Client: An arginine on one helix of my target meets both an asparagine and a glutamine of my 71-residue minibinder. How do mutations affect this interface? The target is a HEPN domain-containing protein from Methanomicrobiales.

Target: MIRRSDKEICDLLVKSRQRLSAAHLLCKEGLYEDAVNRAYYAMYLSALALLRRKGIQVKTHAGLIAAIGSAYVQTGELAPEHGRALNLAEELREEVEYTICRTISREEAASVIVKAHDFALAAEHIIAGTAH

Starting binder: DIERVKRLIEEAEKVEDPAEQLRVFQEVAKVTMKAIDKATADGDFDKVLELYELQNKVQDNILVLRGKLMQ

Predicted structure:
Amino acid sequence: MIRRSDKEICDLLVKSRQRLSAAHLLCKEGLYEDAVNRAYYAMYLSALALLRRKGIQVKTHAGLIAAIGSAYVQTGELAPEHGRALNLAEELREEVEYTICRTISREEAASVIVKAHDFALAAEHIIAGTAH
Amino acid sequence: DIERVKRLIEEAEKVEDPAEQLRVFQEVAKVTMKAIDKATADGDFDKVLELYELQNKVQDNILVLRGKLMQ
């Protein structure tokens, strides 16, 4: 009997990887603000997979970031730098969305993309390492 | 390096048996991660980004294959 939650978690991780693919394409095209947006959403989907693994539901981006902190960083399962990376990516995405003059450099976009990859890998390792 | 990882991905994509294909992609993931670690230590940021793009493709295949084998 296959659990519905296991399929949902796998689907979230697959969709996270699809957002990373989009981030790379946008970065190559010089669309750095859009690339950061996609990279953040990759982290968001991986974070959702982690929270679903523990049966935690969230309604907001701030709630998701807080839940990752309390359920994964404070427990030692996720290194603190990944929690910081998630928060910084969300802040940057918001800044770009609500600040007309804020532009993103290629280096900033690339940095967020790398951090999003590291977050996704960490999430996948935690989920793949689940006993049971 | 980048060219070796690309070749390994192409060969992994040709494997027909899903269980064998998963094992091959998992080995490619290890090779790619070692290349990322080396490029990071070298400070070669462009290579790091390109290798992560390749690792993304590898990990996507692993996730899809794990889903197929759960059926």

Consultant: That arginine is the target's R17, and the binder faces the site with its third helix. All structures and outcomes here are predictions, untested by experiment. Each variant is compared with the current lead, initially your starting binder, and its mutations are kept only if it takes over.

Client: Is binding increased, decreased or unchanged by Q26→E?

Consultant: Increased, in the prediction, so this becomes the current lead. The contacts don't explain why. Position 26, on the binder's second helix, makes no steady target contact as either residue, and the binder's F45 even loses its packing against the target's A110 and V114.

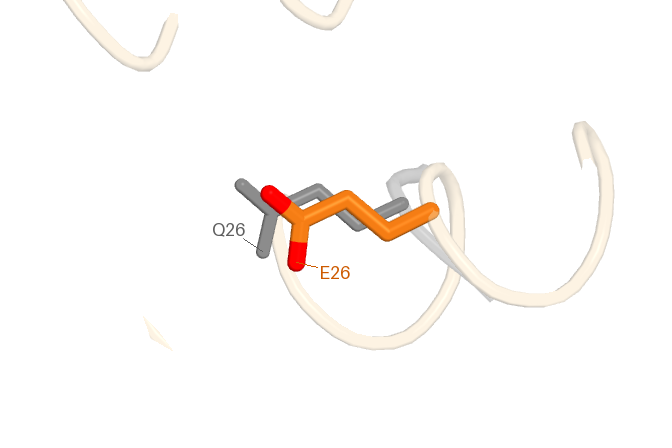
Q26→E, with no target residue near enough to draw; close-ups show old side chains in gray, new ones in orange and target residues in blue. The close-ups each come from a single predicted structure, whose polar contacts are dashed; the text follows the consensus of the predictions, so the two can differ.

Client: Does L63→F reduce affinity?

Consultant: Yes, predicted affinity falls sharply. L63, late in the third helix, nestles against the target's L13, V14 and E124. With phenylalanine, no reliable binding mode emerges, perhaps because a rigid ring cannot fit where the branched leucine does.

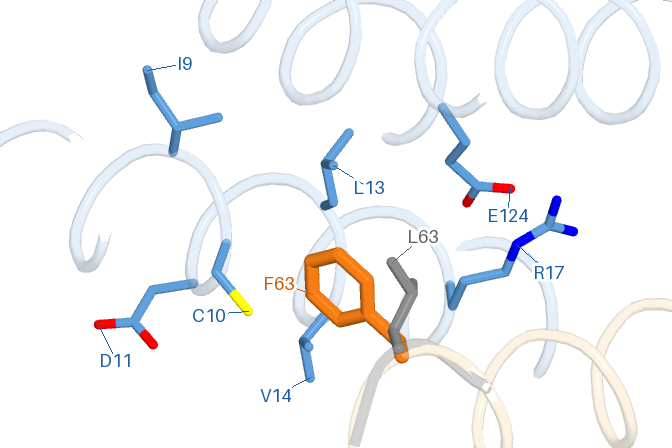
L63→F overlaid on the earlier pose, near target L13, V14 and E124.

Client: Does N56→D hurt or help?

Consultant: It hurts badly, by prediction, leaving the binder's placement uncertain. N56 hydrogen-bonds to the target's S21 and R17, including the R17 backbone, and rests against H117. Aspartate has a similar shape but cannot donate hydrogen bonds, which this network probably requires.

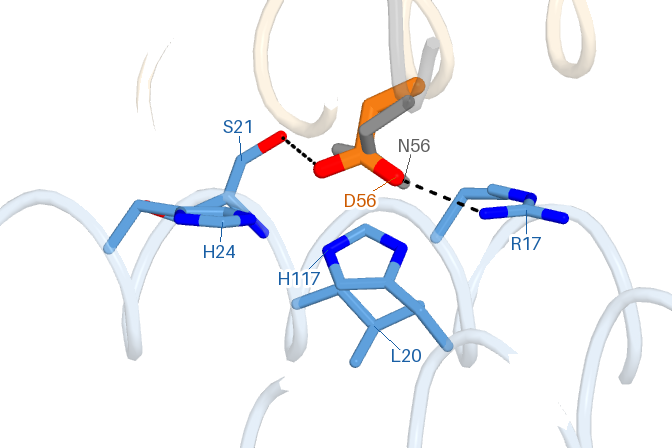
N56→D among target R17, S21 and H117.

Client: Is Q59→D likely to hurt the interaction?

Consultant: Yes, a large loss is expected. Q59 lies against the target's R17 and L121, whereas the variant has no dependable docked position. Aspartate may be too short for that packing, and it brings negative charge near the target's E124.

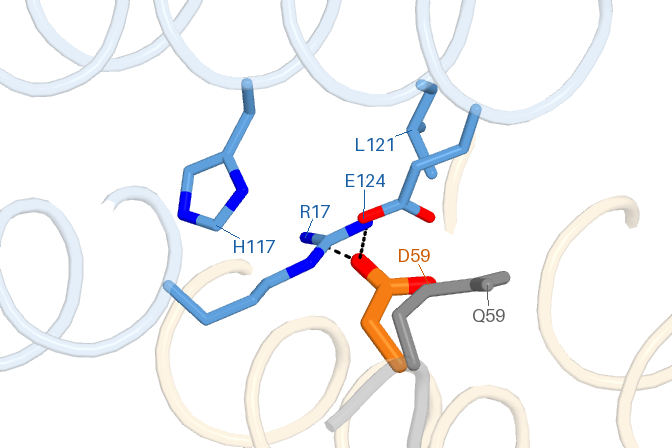
Q59→D beside target R17, L121 and E124.

Client: How does binding shift, if at all, with E53→Q?

Consultant: Predicted binding shifts steeply downward. E53 leans on the target's H24 and forms a salt bridge with K28. Glutamine keeps the size but drops the charge, and the modelled complex becomes unreliable, suggesting that the charge pair matters.

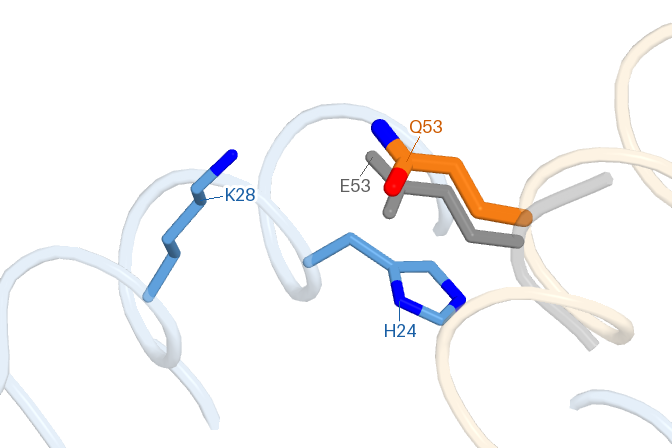
E53→Q with target H24 and K28.

Client: How would you classify the effect of Y52→H?

Consultant: As a large decrease in predicted binding. Y52, midway along the third helix, covers the target's V114 and H117 and hydrogen-bonds to D118. Histidine gives no convincing pose; its smaller, more polar ring probably cannot do both jobs.

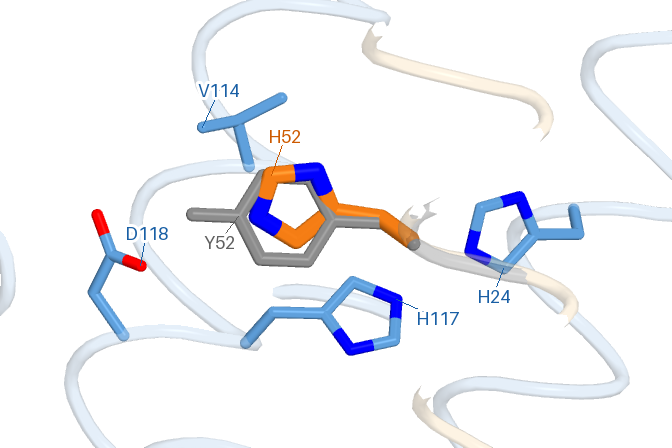
Y52→H facing target V114, H117 and D118.

Client: Does Y52→K lower affinity?

Consultant: Yes, modelled affinity drops greatly. Lysine could in principle pair with the target's D118, yet the binder finds no settled position. A flexible, charged chain seems a poor replacement for the ring over V114 and H117.

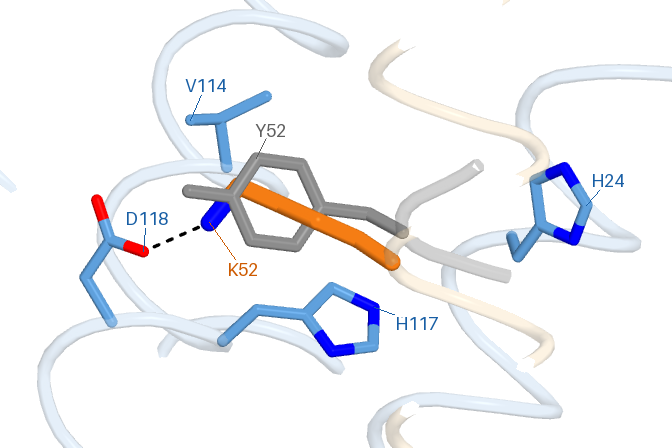
Y52→K near target V114, H117 and D118.

Client: Say whether Q55→F + V64→I hurts or helps.

Consultant: It hurts predicted binding. Neither third-helix position has a steady target contact beforehand. F55 now packs against the target's L121, and I64 grazes V14. Elsewhere, the binder's Q59 gains a hydrogen bond to E124, while its L49 loses contact with I113. Neither mutation can be blamed individually.

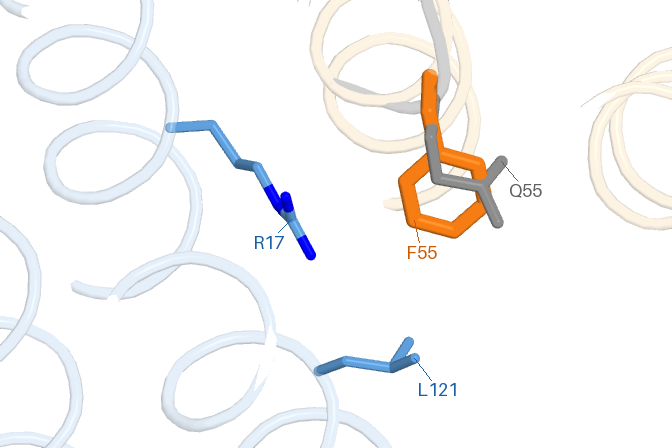
The Q55→F mutation of this pair, with target R17 and L121.

Client: Would D46→Y + V48→A harm the interaction?

Consultant: Yes, it is expected to do great harm. Early in the third helix, D46 forms a salt bridge with the target's R106, and V48 just brushes V114. The variant cannot be placed with confidence. Losing the bridge is a plausible cause, but the two mutations aren't separated.

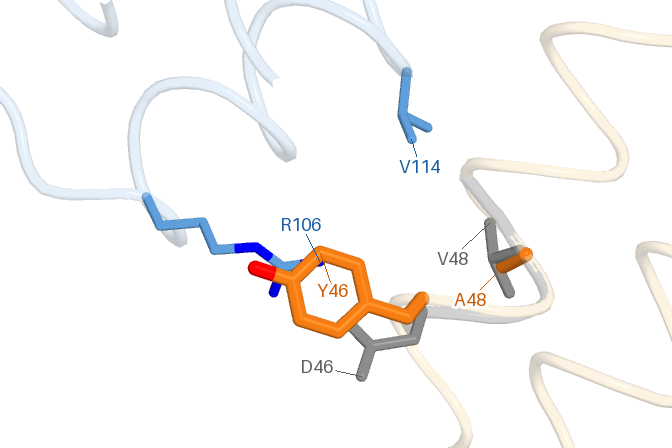
D46→Y + V48→A overlaid on the earlier pose, with target R106 and V114.

Client: Which way, if any, does M70→Q move binding?

Consultant: Downward, in the model. M70, near the binder's C-terminus, only skims the target's loop residue I2, yet glutamine leaves the pose in doubt. A nonpolar side chain may suit this edge, though so faint a contact explains little.

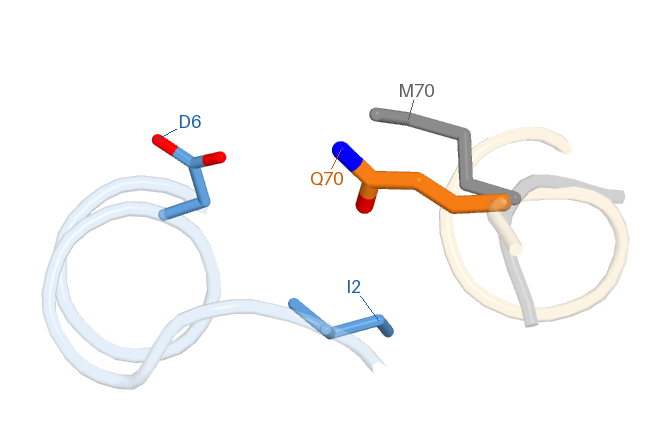
M70→Q near target I2 and D6.

Client: Is binding increased, decreased or unchanged with Y52→D?

Consultant: Greatly decreased, as computed, with no trustworthy pose. Aspartate removes the ring that covers the target's V114 and H117, and probably repels D118, tyrosine's hydrogen-bond partner.

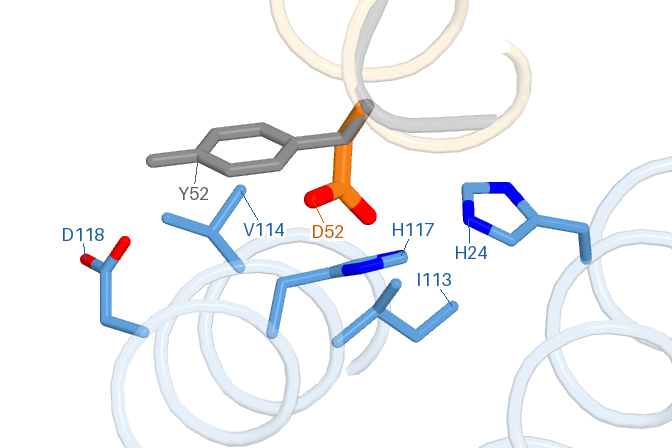
Y52→D overlaid on the earlier pose, near target V114, H117 and D118.

Client: Does D60→Y reduce affinity?

Consultant: No, predicted affinity rises markedly, and this becomes the current lead. D60, on the third helix, hardly reaches the target's V14 and R17, while tyrosine packs against both. Its broad ring likely suits the valine and the long arginine side chain. The binder's M70 also gains contact with the target's C10.

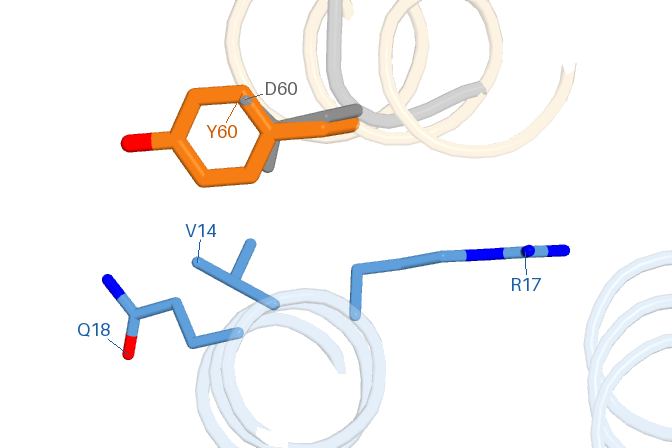
D60→Y with target V14, R17 and Q18.

Client: Does Q55→F alone hurt or help?

Consultant: Neither, by prediction, so it isn't kept. Phenylalanine turns a glancing contact with the target's L121 into packing, and the binder's V64 settles against V14. However, the binder's N56 loses its hydrogen bond to S21, and its Q59 comes off L121. Gains and losses may cancel. This casts suspicion on V64→I in the earlier pair, although the lead has since changed.

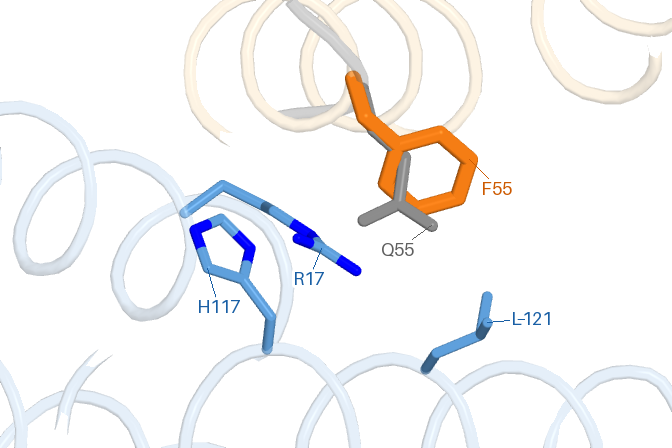
Q55→F beside target R17, H117 and L121.

Client: Is A29→G + F45→I likely to hurt the interaction?

Consultant: No, it is predicted to help, and both mutations enter the current lead. Position 29, on the second helix, has no steady target contact before or after. F45 has none in the preceding lead either, but I45 packs against the target's A110. The binder's M33 gains packing on L121, while its M70 leaves C10. The new nonpolar contacts may explain the gain, but credit belongs to the pair.

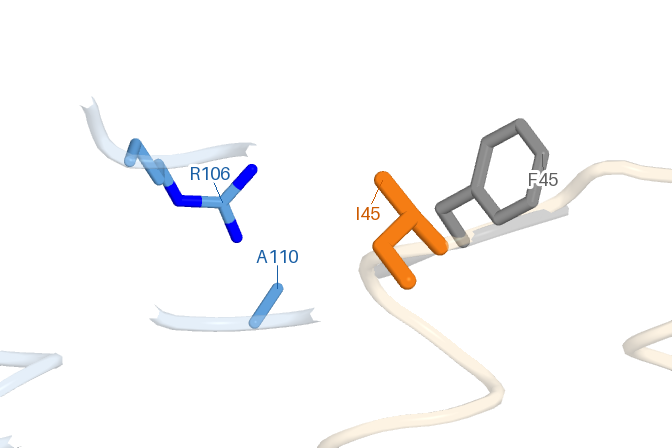
The F45→I mutation of this pair, with target R106 and A110.

Client: How does binding shift, if at all, with L49→Q?

Consultant: It shifts far downward in the prediction, and the docking becomes uncertain. L49, on the third helix, sits against the target's A110 and I113. That nonpolar patch presumably offers little to glutamine's polar amide.

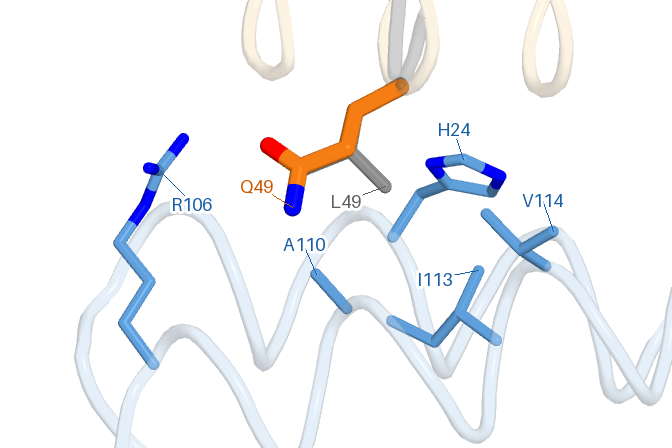
L49→Q overlaid on the earlier pose, near target A110 and I113.

Client: How would you classify Y52→S?

Consultant: Predicted binding is decreased. Serine still touches the target's H117 but loses the V114 packing and the D118 hydrogen bond, presumably for lack of reach. The complex does hold a pose, so a small neutral residue may be less disruptive here than one that can carry charge.

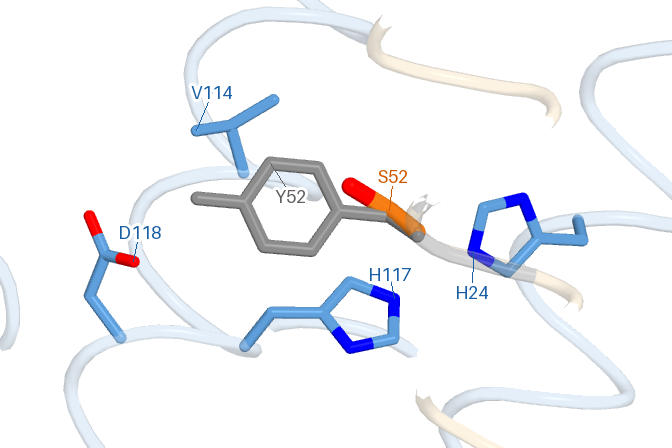
Y52→S facing target V114, H117 and D118.

Client: Does Y52→E weaken affinity?

Consultant: Yes, predicted affinity falls heavily, and no credible pose remains. Glutamate reaches farther than aspartate, but it likewise lacks a ring for the target's V114 and H117 and probably sets negative charge against D118.

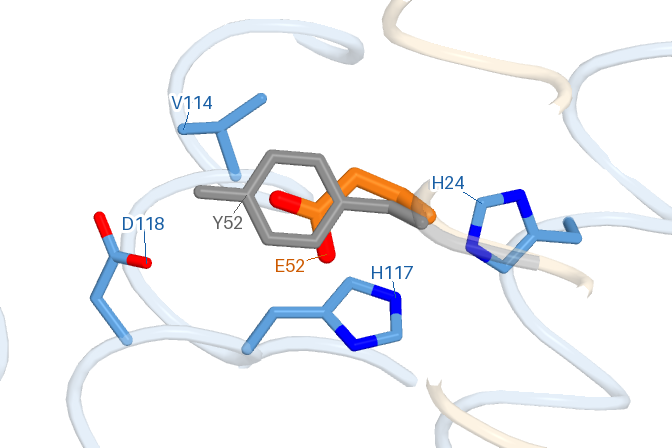
Y52→E near target V114, H117 and D118.

Client: Which design is best overall?

Consultant: The one carrying Q26→E + A29→G + F45→I + D60→Y. It is predicted to bind far better than the starting binder, with a confidently modelled interface.

Final binder: DIERVKRLIEEAEKVEDPAEQLRVFEEVGKVTMKAIDKATADGDIDKVLELYELQNKVQYNILVLRGKLMQ

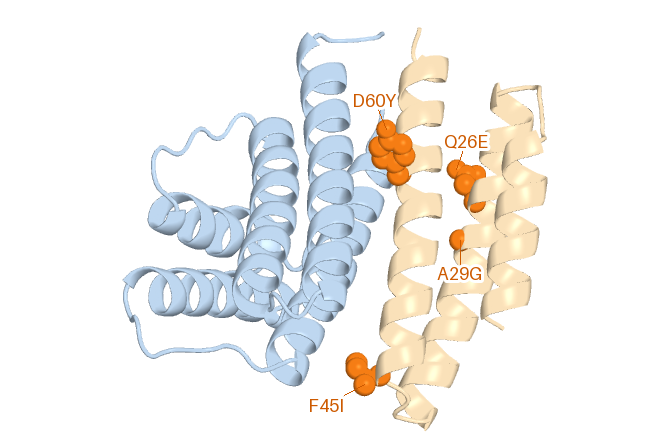
The final complex, with the target pale blue, the binder pale orange and side chains that differ from the start as orange spheres.

Client: What does this target want from a binder?

Consultant: The predictions favor a helix that combines fitted packing with specific polar partners. They favor tyrosine at binder position 52, spanning the target's V114, H117 and D118, and at 60, covering V14 and R17. Leucine suits 49, against A110 and I113, and 63, against L13, V14 and E124. Around the target's R17, neutral amides at 56 and 59 are preferred to aspartate. Glutamate belongs at 53, opposite K28, and methionine beats glutamine at 70.

Aspartate at 46, paired with the target's R106, and isoleucine at 45, on A110, also look suitable, though that evidence comes from double mutations. E26 and G29 accompany predicted gains without steady target contacts.

The predictions argue against replacing Y52 with small or chargeable residues, making 49 polar, putting phenylalanine at 63, or neutralizing 53. Extra packing, as at 55, brings no predicted gain when neighboring contacts are lost.